Biochemist: What are the target and the starting design?

Structural biologist: The target is alpha- and gamma-adaptin-binding protein p34 from Euteleosteomorpha, possibly a single domain of it: MSASEDYEEQEDTATTVPSVLITSCDIGFNEQDLIKQILGTTSLPEPSKQEDTVVWYPWTINNKYYTADVSLCVVPSTYQMTSEIAQSMQAFIAYFDSTVKDGLERLSPWISVVEDLAPEVLILVCDRVCESGVSRHEAHQWCLAHAFELVELSPEDLPDEEGKSFCVLFFK

The starting design is a 79-residue minibinder: GRRSLSSIQYLIFLILIAFLRFQGAKVKFERNDDDNTFTLTVDDETVTFDDDDDDDDDARVIRRLFRVAKRAIARRRRQ

Predicted structure:
Amino acid sequence: MSASEDYEEQEDTATTVPSVLITSCDIGFNEQDLIKQILGTTSLPEPSKQEDTVVWYPWTINNKYYTADVSLCVVPSTYQMTSEIAQSMQAFIAYFDSTVKDGLERLSPWISVVEDLAPEVLILVCDRVCESGVSRHEAHQWCLAHAFELVELSPEDLPDEEGKSFCVLFFK
Amino acid sequence: GRRSLSSIQYLIFLILIAFLRFQGAKVKFERNDDDNTFTLTVDDETVTFDDDDDDDDDARVIRRLFRVAKRAIARRRRQ
Repeated sequence: MSASEDYEEQEDTATTVPSVLITSCDIGFNEQDLIKQILGTTSLPEPSKQEDTVVWYPWTINNKYYTADVSLCVVPSTYQMTSEIAQSMQAFIAYFDSTVKDGLERLSPWISVVEDLAPEVLILVCDRVCESGVSRHEAHQWCLAHAFELVELSPEDLPDEEGKSFCVLFFK
Repeated sequence: GRRSLSSIQYLIFLILIAFLRFQGAKVKFERNDDDNTFTLTVDDETVTFDDDDDDDDDARVIRRLFRVAKRAIARRRRQ
């Protein structure tokens, strides 16, 4: 007769690790580059899990005072939502092609999905808006209508890392 | 204005806001382009971050965010 009783100490929280769902409606988009930028690494880490076309990457935010685990879940644009991912998804990231006029329309299949699931944050990503495709005004109005936040990964054509002077110039 | 908080840092902030809201916190995040500051309000606590803090301070900003989140989680568990 054995009593394996670490369980006597009650877990008072049944928390699922939150996930960030990442998809792209632009076939040329390199999700691996975005993952490396989020993680701040030069190489892509090993996935914590991979099933069919879905890939999970672990993201641990760690300092001496606080630790939080997040899962970055990459899915193809044709992915059929499952209850596992639906239950853990707290942020949704959709990359779109701003260079074509119908770039935002390609996200239409996702709109009803995210409205039903109501993740805490919806993020629309592109390299930069394009006046001959999806302009800043159009992207902003679309984001307001659907409760997305717009992020432009490269809002300028010129590199700005060696040119910190460009940032100072624009702030004046 | 395009300054100080890179697009990737802003993306990471948005993700962390989602995490805080999932834990039940009321989160308001405001970007002030005039002076390159960001204001984060979680429940009734407000923290402001500015450009002078920022090059070595990504960990500090994240630490402040998670300290506030930790307090908010503790308040929820006492309910």

Every structure and every statement about binding here comes from computation, with nothing measured.

Biochemist: How does the binder sit?

Structural biologist: Its first helix lies across a largely hydrophobic surface, including the target's Val20, Ile38, Trp59, Ile93 and Ile123, and its Ser7 hydrogen-bonds to the backbone of target Glu152. Its second helix meets a loop at the target's Tyr65 and Tyr66. This design is the template until a mutant improves on it.

Biochemist: What happens with tyrosine in place of Leu11, which touches the target's Ile38, Ile93 and Ile123?

Structural biologist: Predicted affinity falls sharply, and the mutant has no reliable placement. A large ring with a polar hydroxyl probably fits poorly among those isoleucines.

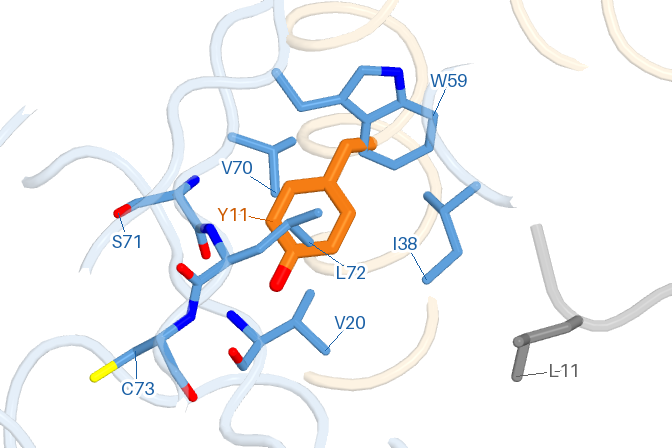
Tyrosine (orange) in place of Leu11 (gray), overlaid on the earlier pose, with target residues in blue, including Ile38, Trp59 and Val70. Dashes in these pictures mark polar contacts in a single prediction; the text counts only contacts that most of the models share.

Biochemist: And tyrosine in place of Leu14, which rests against target Ile123 and Glu149?

Structural biologist: That is predicted to weaken binding. The arrangement of the complex becomes uncertain, so crowding by the ring is only a guess.

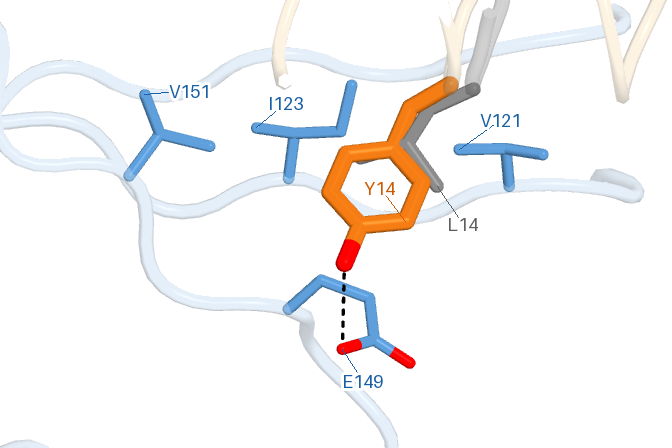
Tyrosine in place of Leu14, with target Val121, Ile123, Glu149 and Val151.

Biochemist: Take phenylalanine in place of Ile15, with glutamine in place of Arg21. The isoleucine touches target Val20 and Trp59, the arginine Glu120.

Structural biologist: Computed binding goes down steeply, with no dependable structure. The ring may be too bulky, or losing a positive charge beside the glutamate may hurt; the pair cannot be separated.

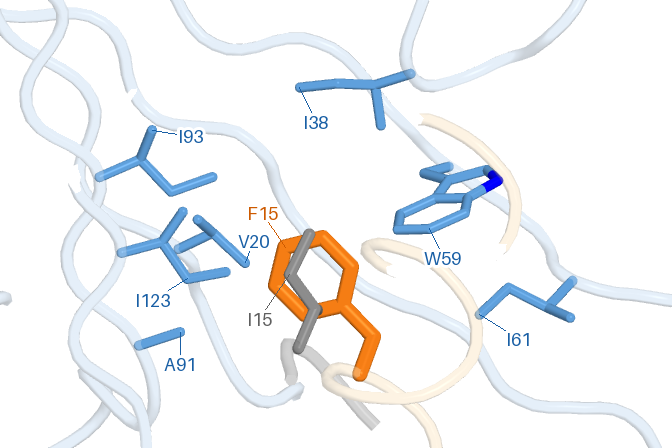
Phenylalanine in place of Ile15, with target Val20, Ile38, Trp59 and Ile93.

Biochemist: What about methionine in place of Ile8, which meets target Gln37, plus valine in place of Leu14?

Structural biologist: Together they are expected to reduce affinity greatly, and the binder's position is unresolved. Valine may fall short of the target's Ile123 and Glu149, and it favors helices less than leucine, but the methionine could also be responsible.

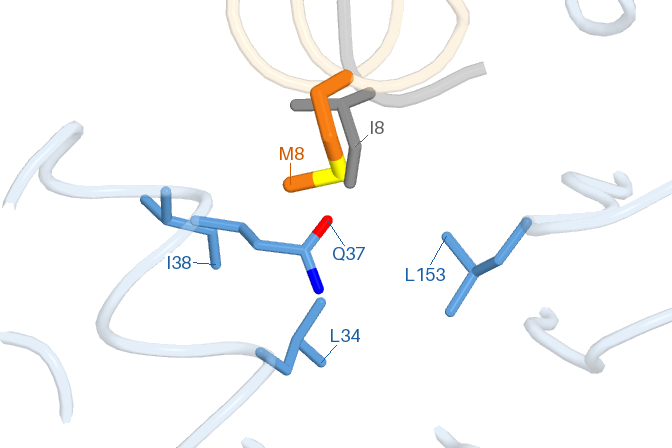
Methionine in place of Ile8, with target Leu34, Gln37, Ile38 and Leu153.

Biochemist: Leucine in place of Gly1, which has no lasting contact with the target?

Structural biologist: Predicted affinity is essentially unchanged, so the template stays. The leucine finds no stable partner either, although the binder shifts and its Lys70 gains a hydrogen bond to the backbone of target Lys64.

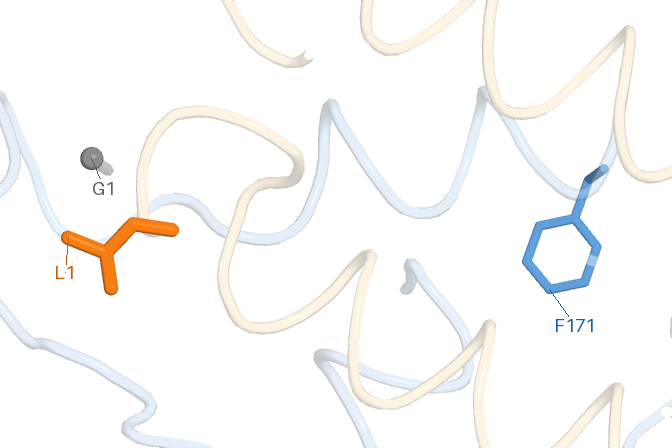
Leucine in place of Gly1, with target Phe171.

Biochemist: Tryptophan in place of Phe22, which lies against target Gln90?

Structural biologist: Predicted affinity rises, and this mutant becomes the template. The binder adjusts, and tryptophan reaches target Pro18 while retaining Gln90. Proline stacks well against aromatic rings, so the broader indole probably covers useful extra surface.

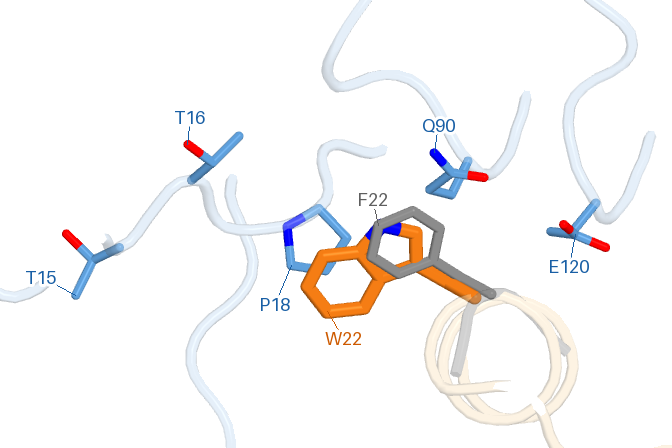
Tryptophan in place of Phe22, with target Thr16, Pro18, Gln90 and Glu120.

Biochemist: Arginine in place of Leu11? In this template the leucine touches target Val151 as well as the isoleucines.

Structural biologist: It is predicted to diminish binding severely, leaving no trustworthy model of the complex. Burying a long, charged side chain among hydrocarbon groups is likely to be costly.

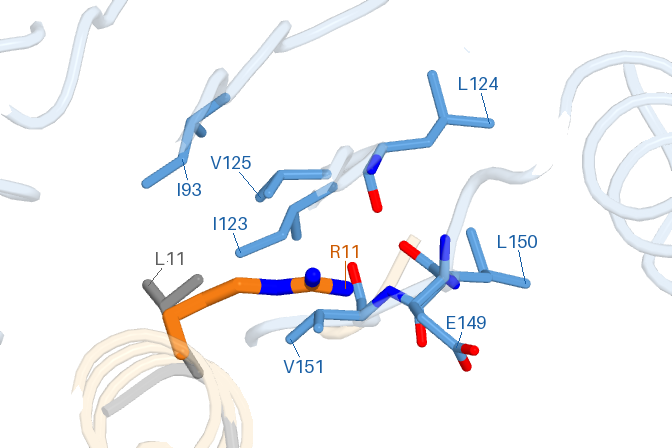
Arginine in place of Leu11, overlaid on the earlier pose, with target Ile93, Ile123, Glu149 and Val151.

Biochemist: Consider tyrosine in place of Phe19, with aspartate in place of Arg63. The phenylalanine touches target Pro18 and Ala68, the arginine Tyr65.

Structural biologist: The pair is predicted to strengthen binding, and both enter the template. Tyrosine keeps the old contacts and adds the target's Tyr66 and Val70, while aspartate still meets Tyr65. The longer reach may help, as may a negative charge near target Lys64, but neither replacement is isolated.

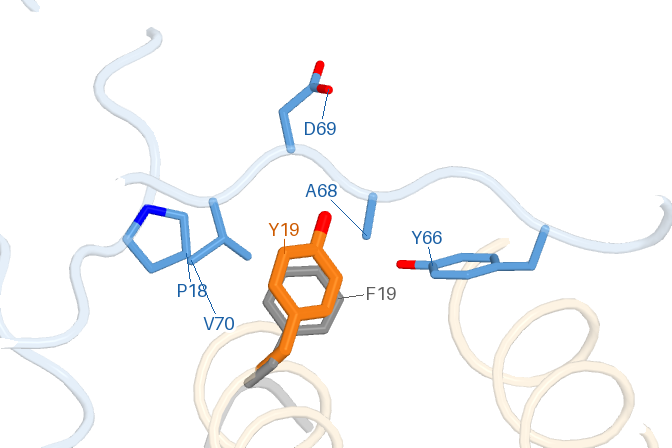
Tyrosine in place of Phe19, with target Pro18, Tyr66, Ala68 and Val70.

Biochemist: Now tyrosine in place of Asp63 and glutamine in place of Arg67, where both old residues touch target Tyr65?

Structural biologist: Computed binding holds about level, and neither is kept. Both new residues lack steady target contacts. As the binder moves, its Phe66 loses target Asn63 and its Lys70 loses Tyr65, while its Trp22 gains Thr16 and Val17. Those changes may offset each other.

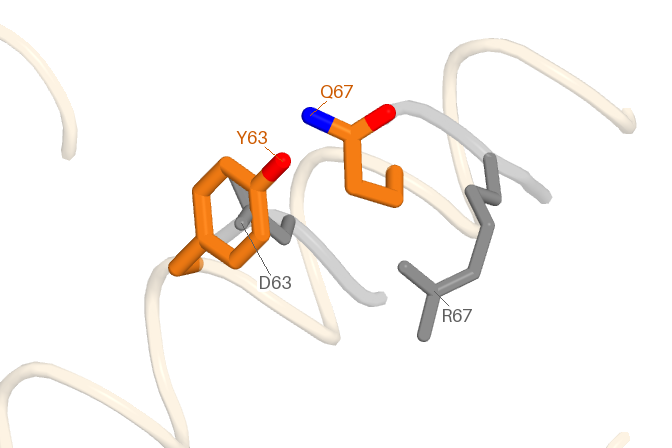
Tyrosine in place of Asp63 and glutamine in place of Arg67, with the old binder overlaid on the new pose and no target residue close enough to draw.

Biochemist: Phenylalanine in place of Leu11, among the target isoleucines, with leucine in place of Asn36, which has no regular target partner?

Structural biologist: Predicted affinity falls a long way. Phenylalanine touches the same isoleucines, Leu36 stays clear of the target, and the shifted binder even gains salt bridges, from its Arg21 to Glu120 and its Arg31 to Glu149. These contacts don't explain the loss. A poorly fitting ring would agree with the tyrosine result at position 11, though Leu36 may contribute.

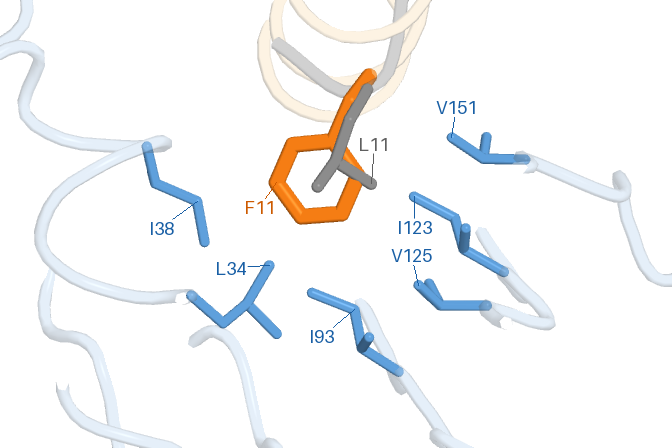
Phenylalanine in place of Leu11, with target Leu34, Ile38, Ile93 and Ile123.

Biochemist: Leucine in place of Arg3, which just grazes target Ser165, and asparagine in place of Ala18, which contacts Val121?

Structural biologist: These are predicted to weaken binding drastically, and no convincing arrangement emerges. I suspect the asparagine, a larger, polar group set against valine, but that remains an inference from a double replacement.

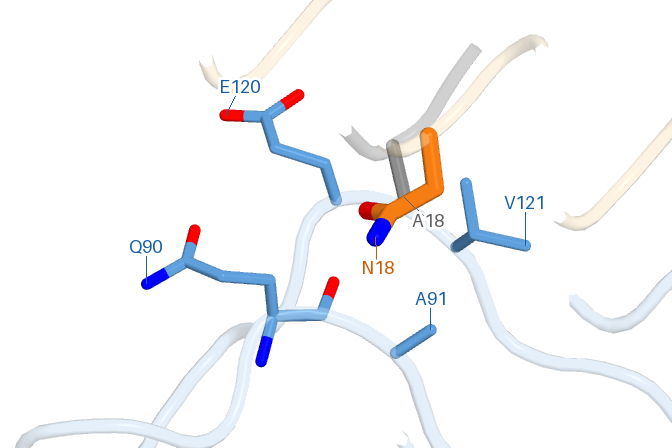
Asparagine in place of Ala18, with target Gln90, Ala91, Glu120 and Val121.

Biochemist: What about asparagine in place of the binder's Phe66, which touches the target's Ile61, Asn63 and Tyr66?

Structural biologist: This is predicted to boost binding greatly, giving a new template. Asparagine lies against target Tyr65 and Tyr66 and hydrogen-bonds to the latter. The binder resettles: its Asp63 forms a salt bridge with target Lys64, its Arg77 hydrogen-bonds to the backbone of Thr67, and its Ile17 meets Val121. The smaller, polar side chain probably lets the second helix fit this loop better.

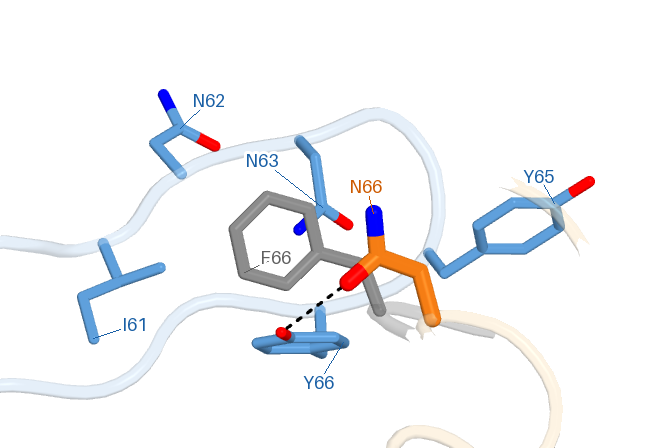
Asparagine in place of binder Phe66, with target Ile61, Asn63, Tyr65 and Tyr66.

Biochemist: Alanine in place of Leu11, with glutamine in place of Arg67? The old partners are the target's isoleucines and Tyr65, respectively.

Structural biologist: Computed binding goes down. Glutamine retains Tyr65, but alanine reaches only Ile123. The binder shifts, its Ser6 taking over the backbone hydrogen bond to target Glu152 from Ser7, and its Tyr10 losing Val151. An underfilled pocket seems the likelier cause, since Gln67 also appears in an earlier, neutral pair.

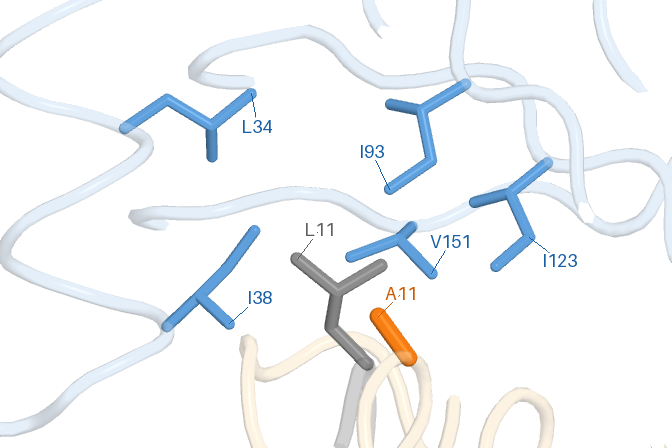
Alanine in place of Leu11, with target Ile38, Ile93, Ile123 and Val151.

Biochemist: Isoleucine in place of Phe29, which touches target Phe170, and tyrosine in place of Asp53, which has no consistent target contact?

Structural biologist: Expected affinity stays much the same, and the template stands. The binder moves, and neither new residue engages the target steadily, suggesting that the old ring-to-ring contact adds little.

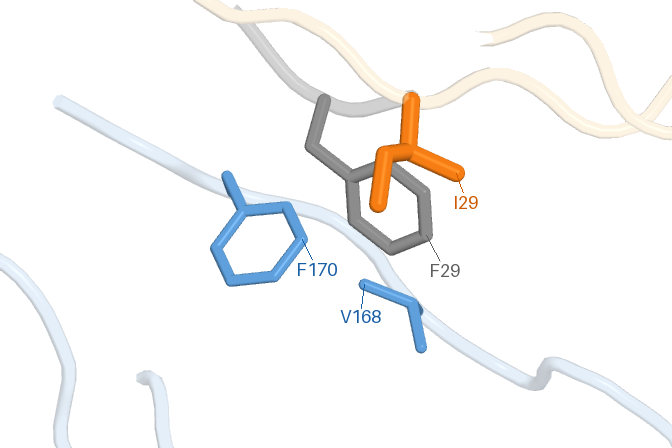
Isoleucine in place of Phe29, with target Val168 and Phe170.

Biochemist: And histidine in place of Ser4, which brushes target Ser165, with tyrosine in place of Phe29, next to Phe170?

Structural biologist: The combination is expected to enhance affinity, and both are kept. Histidine only skims target Leu169, whereas tyrosine contacts Glu149 and hydrogen-bonds to it. The binder's Tyr19 loses Val70. A hydroxyl suits a carboxylate, so the new bond plausibly explains the gain, although histidine's share is unknown.

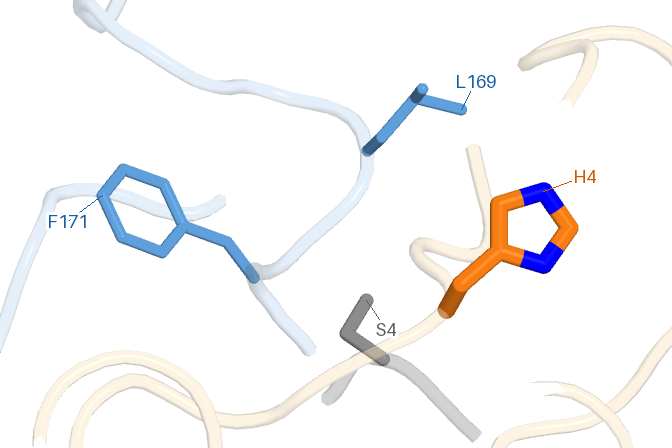
Histidine in place of Ser4, with the old binder overlaid on the new pose, beside target Leu169 and Phe171.

Biochemist: Which design comes out best overall?

Structural biologist: That last mutant, which carries His4, Tyr19, Trp22, Tyr29, Asp63 and Asn66. Its interface is modelled with confidence, and its predicted binding is far stronger than at the start: GRRHLSSIQYLIFLILIAYLRWQGAKVKYERNDDDNTFTLTVDDETVTFDDDDDDDDDARVIDRLNRVAKRAIARRRRQ

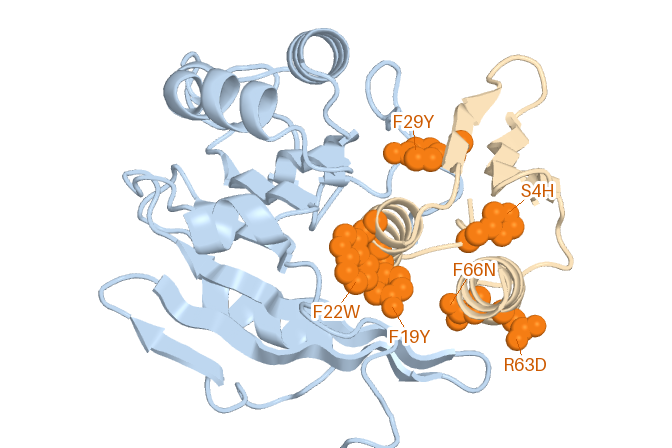
The final complex, with the target pale blue, the binder pale orange and side chains differing from the start as orange spheres.

Biochemist: So what does this target want from a binder?

Structural biologist: The predictions favor an aliphatic core on the binder's first helix, above all Leu11 against the target's Ile38, Ile93 and Ile123. They also support keeping Leu14 and, on evidence from paired replacements, Ile15 and the small Ala18. Large aromatics suit the end of that helix, with Trp22 and probably Tyr19 against target Pro18.

Around the core they favor polar partners: most clearly the binder's Asn66 for target Tyr66, and more tentatively its Asp63 for Lys64 and Tyr29 for Glu149. They argue against rings, positive charge or a very small side chain at binder position 11, tyrosine at 14, and phenylalanine at 66.